Student: The target is single-stranded DNA-binding protein from Bacteroidota.

Target sequence: MMSVNKVILIGNVGKDPEVRYIENGTPVCTLPVATSESYVNKAGERITTTEWHNVVLRRSLADVAQKFVKKGTQVYVEGRIRTRSYDDKDGNKRYVTEIIANTFQLLGRRSDESVAGGVSSSADVSQEVKETLPTDEFTVPPGEVNDLPF

Starting minibinder: SLAAEMREGKLQGILKNMGYNSMEELQDDVLNFIRNNRDSITISHLDKIRRAIRRFMRKVRRKKDISREQRRENLRIGRELLRRVRALKRRLQ

Predicted complex (target, then binder):
Amino acid sequence: MMSVNKVILIGNVGKDPEVRYIENGTPVCTLPVATSESYVNKAGERITTTEWHNVVLRRSLADVAQKFVKKGTQVYVEGRIRTRSYDDKDGNKRYVTEIIANTFQLLGRRSDESVAGGVSSSADVSQEVKETLPTDEFTVPPGEVNDLPF
Amino acid sequence: SLAAEMREGKLQGILKNMGYNSMEELQDDVLNFIRNNRDSITISHLDKIRRAIRRFMRKVRRKKDISREQRRENLRIGRELLRRVRALKRRLQ
């Protein structure tokens, strides 16, 4: 039997990448990526909704992200969706939905470009992403020691 | 360019067999790299990828902590992957 599990995202990174290494030395990075959309609801109001995605980068993608991605960077992602569970400190079962990336590319400009040779003043997208990102602590779900379930 | 630098970094991870626990994982990364770089991939890239696949197959042959069935399946995947990369090389000829 055949099925399709495909996710495609364009969004902005919510924090600088942090690479961790699982038991066999495999580099892994979980990257929060924000997507936003606007629509008009039944009452005629314009609603802007932001959705956060846990994008998991493995192996070479994790290394490349560490080198080139910063908070606010716009990225293109293809991958598959996966939901896993874990027990929190209180013994409660928690679920996390992740995007396991197989394609990852940077789009547009580096965040803030304050040092970029382009001397760009087009920081609105990057500033908008930073201003629209949750100001609370963004908690990355716990990673598994040996590997992600899939 | 930035895109080219990122492409090279992804390729280097494949060439070093970085973080692969199975031939299926290597196959995924190789096929994705080829698909994502179809217009820029060269014969030199494919030759390097073939060598990396053969190197990982040697690791599989020597791996002590997998079953005979797991070893056989990984080597089957590796041979198929080599066949596909050779066929692509011929089309670029």
């Amino acid at each position: 039997m055949m099925s399709v599990n495909k996710v495609i995202l364009i969004g902005n990174v919510g924090k600088d990448p942090e690479v961790r290494y699982i038991e066999n030395g495999t580099p892994v990075c979980t990257l929060p990526v924000a997507t936003s959309e606007s629509y008009v609801n039944k009452a005629g109001e314009r609603i802007t909704t932001t959705e956060w995605h846990n994008v998991v980068l493995r192996r070479s993608l994790a290394d490349v992200a560490q080198k080139f991605v910063k908070k606010g960077t716009q990225v293109y992602v293809e991958g598959r969706i996966r939901t896993r569970s874990y027990d929190d400190k209180d013994g409660n079962k928690r679920y996390v939905t992740e995007i396991i990336a197989n394609t990852f590319q940077l789009l547009g400009r580096r965040s803030d470009e304050s040092v970029a040779g382009g001397v760009s003043s087009s920081a609105d997208v990057s500033q908008e992403v930073k201003e629209t990102l949750p100001t609370d602590e963004f908690t990355v779900p716990p990673g598994e020691v040996n590997d992600l379930p899939f | 360019s930035l895109a080219a630098e990122m492409r090279e970094g992804k390729l280097q991870g494949i060439l070093k067999n970085m973080g692969y626990n199975s031939m299926e994982e290597l196959q995924d990364d190789v096929l994705n790299f080829i698909r994502n770089n179809r217009d820029s991939i060269t014969i030199s890239h494919l030759d390097k990828i073939r060598r990396a696949i053969r190197r990982f197959m040697r690791k599989v042959r020597r791996k002590k902590d997998i079953s005979r069935e797991q070893r056989r399946e990984n080597l089957r995947i590796g041979r198929e992957l080599l066949r596909r990369v050779r066929a692509l090389k011929r089309r670029l000829q």

Tutor: Every structure and binding outcome here is a computed prediction, not a measurement.

Student: What does L2Y/M6L do to the starting binder?

Tutor: It is predicted to impair binding. Binder Y2 keeps the leucine's contacts with target F68 and L106 and adds others, including a hydrogen bond to the F104 backbone. But where M6 rests against target V64, F68, F104 and L106, L6 only grazes the surface, and the binder shifts. Either substitution could be responsible. The starting design remains the baseline.

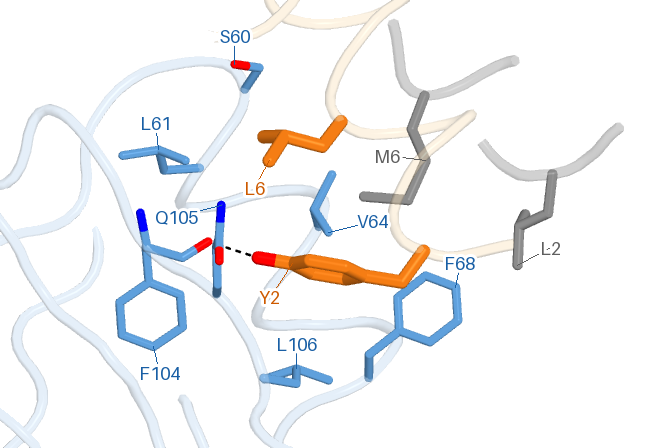
L2Y/M6L near target V64, F68, F104 and L106, with the old binder overlaid on the new pose, old side chains gray, new ones orange and target residues blue. Only one of the repeated predictions is pictured each time, with dashes for its possible hydrogen bonds; some don't hold up in repeat predictions, and the text doesn't count them.

Student: What about E5L/M6L/N36D?

Tutor: This mutant is predicted to impair binding severely. In the baseline, E5 and M6 touch target F68, and N36 hydrogen-bonds to target T103. The mutant cannot be placed reliably, so its contacts offer no explanation.

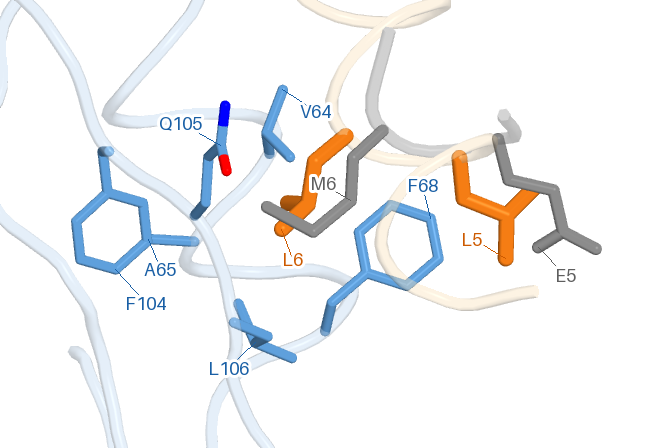
M6L and E5L, overlaid on the earlier pose, near target V64, F68 and L106.

Student: And M6Q/N32D/N36Y?

Tutor: Again, binding is predicted to be greatly impaired, with no dependable pose. Glutamine may suit the hydrophobic patch around binder M6 poorly, but the residues facing target N102 and T103 change too.

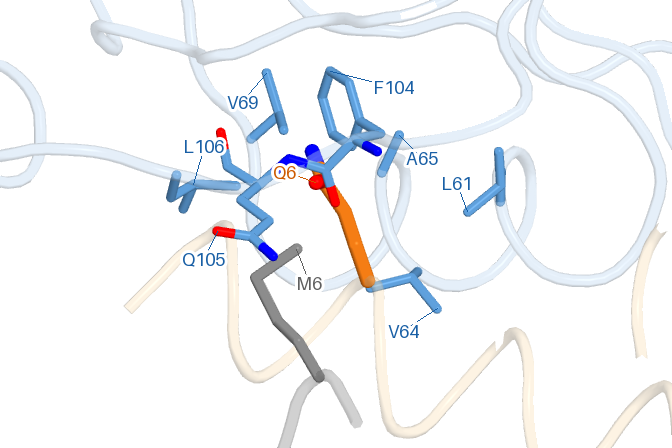
M6Q, overlaid on the earlier pose, near target V64, F104 and L106.

Student: How does K10V fare?

Tutor: It is predicted to improve binding greatly. Binder K10 lies against target L61 and hydrogen-bonds to the F104 backbone, whereas V10 meets target V64 in a shifted pose. A compact, uncharged side chain probably fits this hydrophobic surface well enough to outweigh the lost bond. This mutant becomes the baseline.

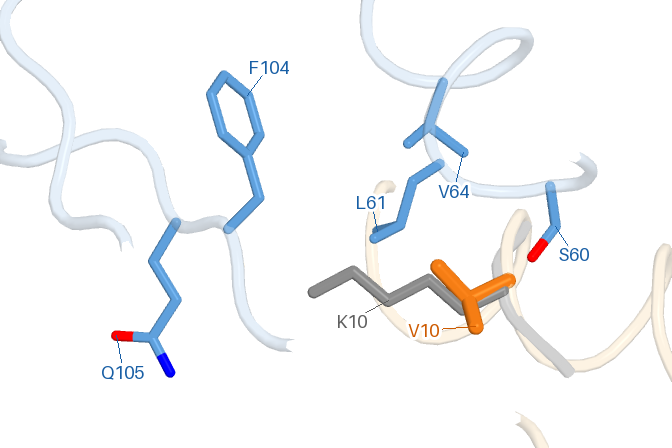
K10V near target S60, L61, V64 and F104.

Student: What happens with E5M?

Tutor: Predicted binding is essentially unchanged. Both side chains lean on target F68, which suggests that their carbon segments serve similarly and the charge matters little. The baseline keeps E5.

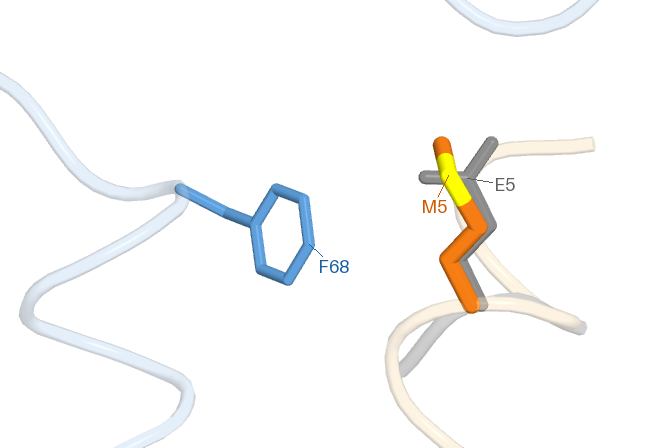
E5M beside target F68.

Student: What comes of E5L/V10E/N36F?

Tutor: Together they are predicted to impair binding. Binder L5 still touches target F68, while E10 puts a charge against target L61 in place of valine's contact with V64. Binder F36 spreads over target Y76, T103 and Q105 but gives up asparagine's hydrogen bonds to T103 and the N102 backbone. The new charge and the lost bonds are both plausible costs.

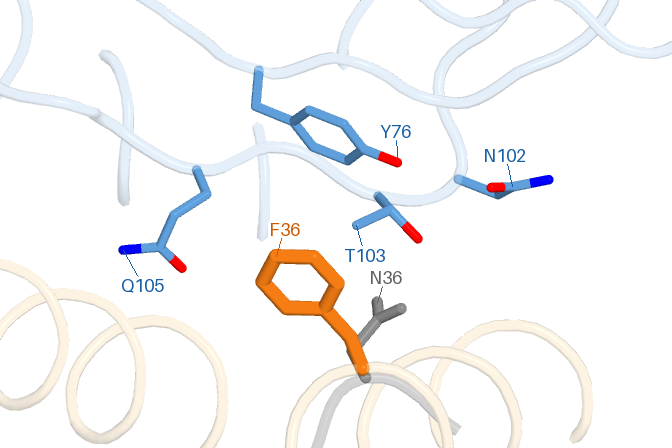
N36F near target Y76, N102, T103 and Q105.

Student: How about L2N/N21H?

Tutor: The pair is predicted to impair binding sharply. Binder N2 keeps the contact with target F68 but not L106. In the binder's loop, N21 hydrogen-bonds to target N24 and T26, while H21 bonds only to the N24 backbone. Both sites lose something, and their shares cannot be separated.

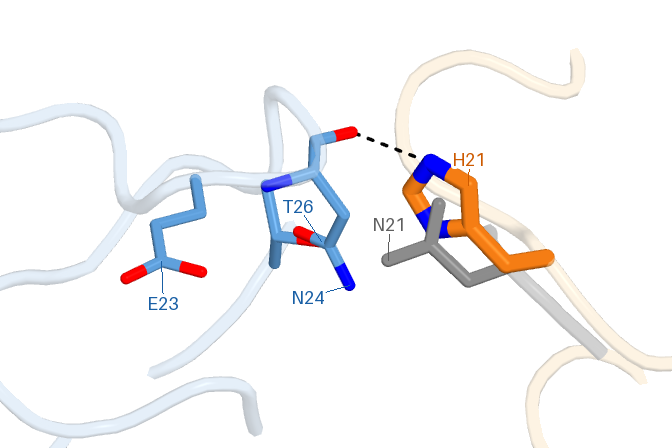
N21H near target E23, N24 and T26.

Student: What is the result of V10K/N21D/N32D?

Tutor: Binding is predicted to be heavily impaired, and no trustworthy pose emerges. Restoring lysine reverses the favorable K10V substitution. The aspartates also add charge where neutral asparagines meet target N24, T26 and N102, which may contribute.

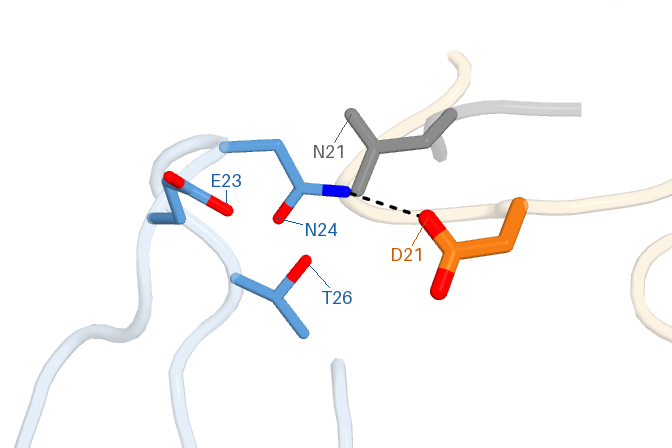
N21D near target E23, N24 and T26.

Student: And M6V/N21E/E24D?

Tutor: This combination is predicted to impair binding greatly. Binder V6 touches target V64 and F68 but misses F104 and L106, which the longer methionine reaches. Binder E21 still bonds to target N24, but positions 19 and 21 both lose their hydrogen bonds to target T26. Binder position 24 has no lasting contact either way, so the other substitutions seem likelier causes.

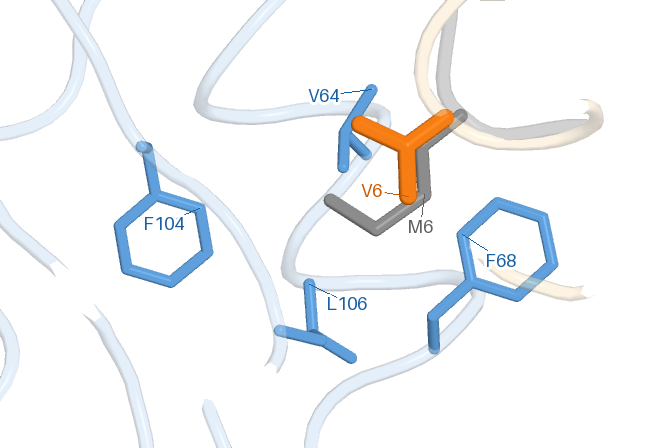
M6V near target V64, F68, F104 and L106.

Student: What does G19N/N21L/D29Q do?

Tutor: It is predicted to impair binding severely, leaving the binder's placement uncertain. In the baseline, the G19 backbone bonds to target T26, N21 bonds to target N24 and T26, and D29 forms a salt bridge with target R59. Leucine's side chain cannot hydrogen-bond and glutamine has no charge, so several polar links may fail together.

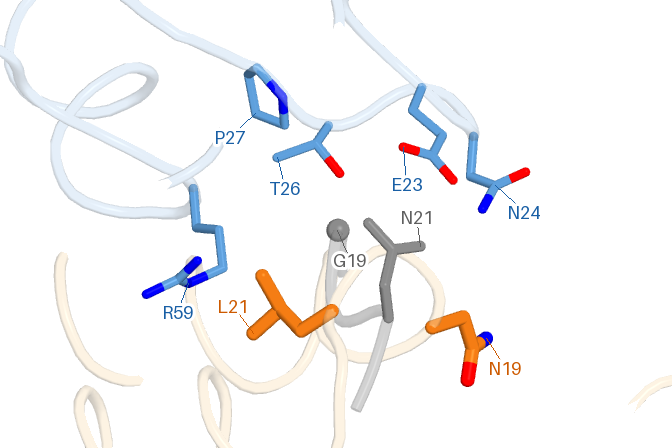
N21L and G19N, overlaid on the earlier pose, near target N24, T26 and R59.

Student: What about G19E/D28E?

Tutor: This pair is predicted to improve binding. Binder D28, in the second helix, has no stable partner, but E28, one carbon longer, forms salt bridges with target R58, R59 and R80. Meanwhile, E19 loses glycine's backbone bond to target T26, and N21 loses its bond to target N24. The salt bridges probably outweigh these losses, though neither substitution appears alone. Both enter the baseline.

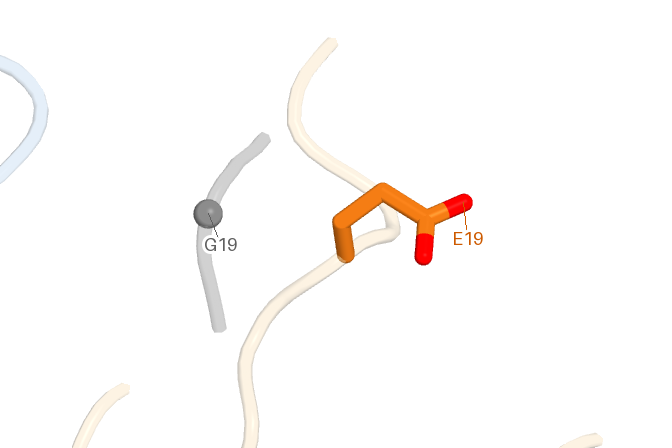
G19E, with the old binder overlaid on the new pose.

Student: How does L2I/E19G/S40V compare?

Tutor: Binding is predicted to improve, and this mutant becomes the baseline. With glycine back at binder position 19, the backbone bond to target T26 returns, as does N21's bond to target N24. Binder I2 keeps target F68 but loses L106, V10 now touches target L61, and position 40 has no persistent contact before or after. The restored loop bonds are a plausible explanation, but the three effects are not isolated.

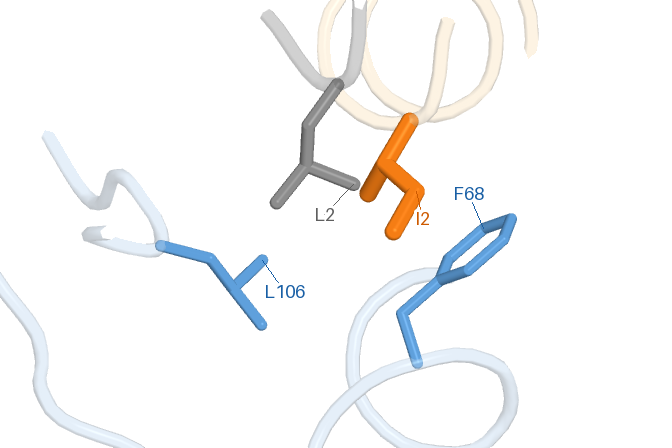
L2I near target F68 and L106.

Student: What happens with M6E?

Tutor: That single substitution is predicted to impair binding greatly. Binder M6 nestles against target V64, F68 and L106. E6 touches target V64, Q105 and L106 and even hydrogen-bonds to the L106 backbone, but it loses F68, and binder V10 parts from target L61. A new hydrogen bond apparently cannot pay for placing a charge on a hydrophobic patch.

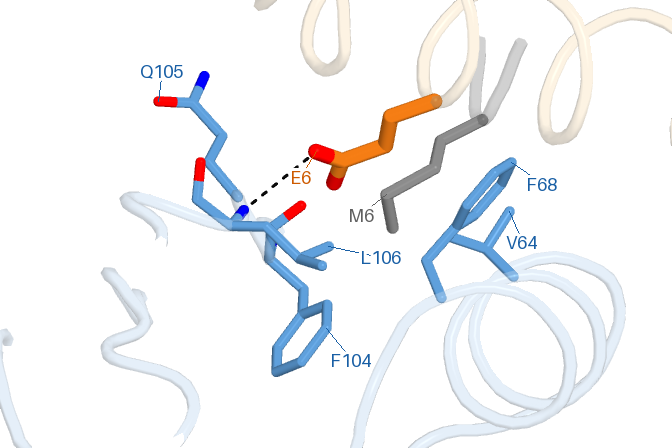
M6E near target V64, F68, Q105 and L106.

Student: And M6Q/E25D?

Tutor: These are also predicted to impair binding strongly. Binder D25 preserves glutamate's salt bridge with target R59. Q6 keeps target V64 and bonds to the F104 backbone, but leaves F68 and L106, while binder I2 and V10 lose hydrophobic contacts too. That points toward position 6, where even a neutral polar group may be unwelcome, although E25D could contribute.

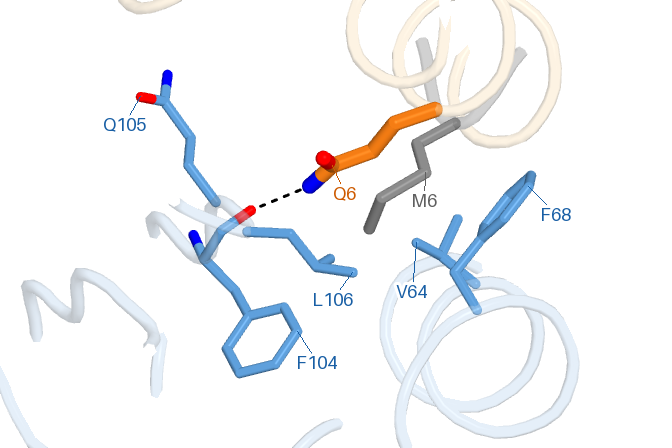
M6Q near target V64, F68, F104 and L106.

Student: What is the effect of D29L?

Tutor: It is predicted to impair binding drastically, and no reliable pose remains. Leucine cannot replace the salt bridge from binder D29 to target R59. Since nothing else changes, this is good evidence that the aspartate matters, probably through that charge pairing.

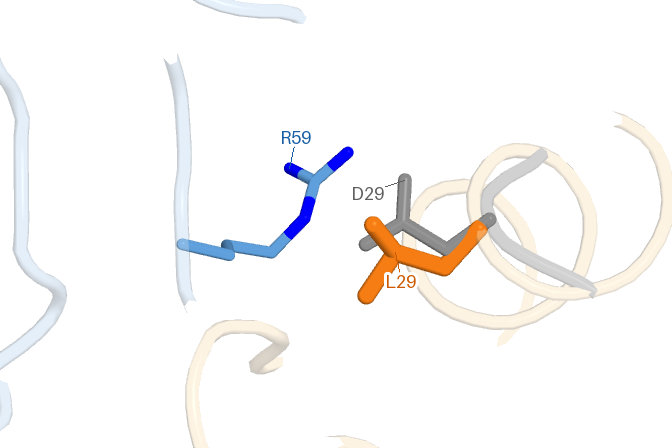
D29L, overlaid on the earlier pose, beside target R59.

Student: How does E28Y/N36I/N74I fare?

Tutor: Binding is predicted to be greatly impaired. Binder Y28 trades the salt bridges with target R58, R59 and R80 for a hydrogen bond and contact with N102. Binder I36 still touches target T103 but lacks asparagine's hydrogen bonds, and I74 loses only a glancing contact with target F150. The polar losses at positions 28 and 36 are the likelier causes.

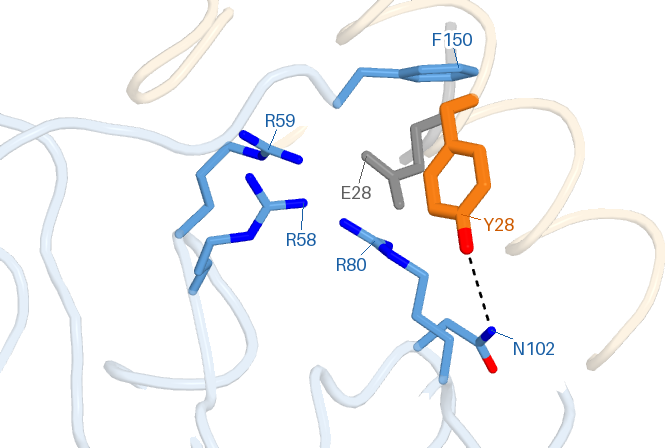
E28Y near target R58, R59, R80 and N102.

Student: What about G9H/V10M?

Tutor: This mutant is predicted to impair binding severely. Binder G9 only skims target S60 and V64, whereas H9 lies against K67 and F68. Binder M10 touches target S60, L61 and V64 but lacks V10's backbone hydrogen bond to S60. With so much added contact, the outcome is not well explained, though the larger side chains may crowd the first helix against the target.

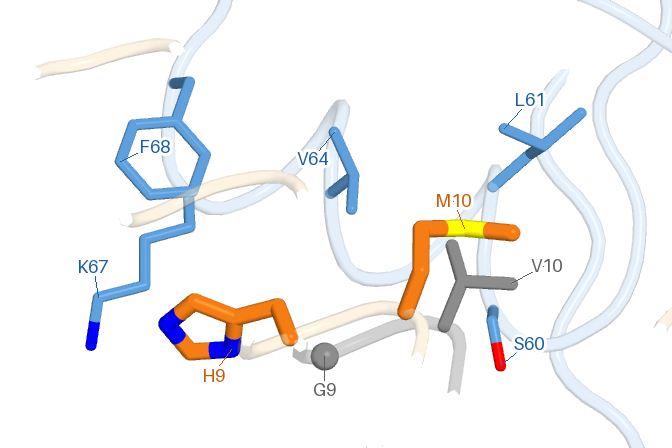
V10M and G9H near target S60, L61, V64, K67 and F68.

Student: Which design is best overall?

Tutor: It is the one carrying L2I/K10V/D28E/S40V relative to the start. It is predicted to improve binding greatly, and its interface is modelled with confidence.

Its sequence: SIAAEMREGVLQGILKNMGYNSMEELQEDVLNFIRNNRDVITISHLDKIRRAIRRFMRKVRRKKDISREQRRENLRIGRELLRRVRALKRRLQ

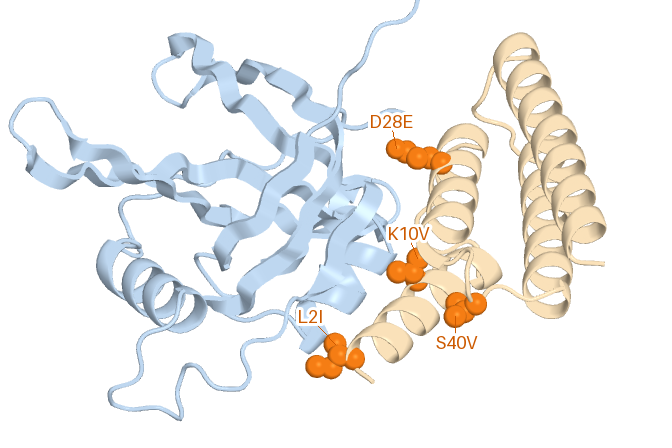
The whole final complex, with the target pale blue, the binder pale orange and side chains that differ from the start as orange spheres.

Student: So what does this target want from a binder?

Tutor: The predictions favor a largely hydrophobic face on the first helix, set against target L61, V64, F68 and L106. Binder position 6 does best with long, nonpolar methionine: glutamate alone, and every mutant containing leucine, valine or glutamine there, is predicted to impair binding. Position 10 favors compact valine. Isoleucine or leucine serves at position 2, and position 5 accepts glutamate or methionine.

In the binder's loop, they favor G19 and N21, which supply hydrogen bonds to target T26 and N24. On the second helix, they favor acidic side chains facing the target's arginines: E25 and D29 for R59, and E28 with the length to reach R58, R59 and R80. Farther along, binder N32 and N36 offer neutral amides to target N102 and T103. The support for these loop and amide positions comes only from combined substitutions, so it is less certain.

The predictions argue against charge at binder positions 6 and 10, added bulk at 9 and 10 together, and replacing the acids at 28 or 29 with hydrophobic or aromatic side chains. They favor matching the chemistry of each target patch over simply adding contacts.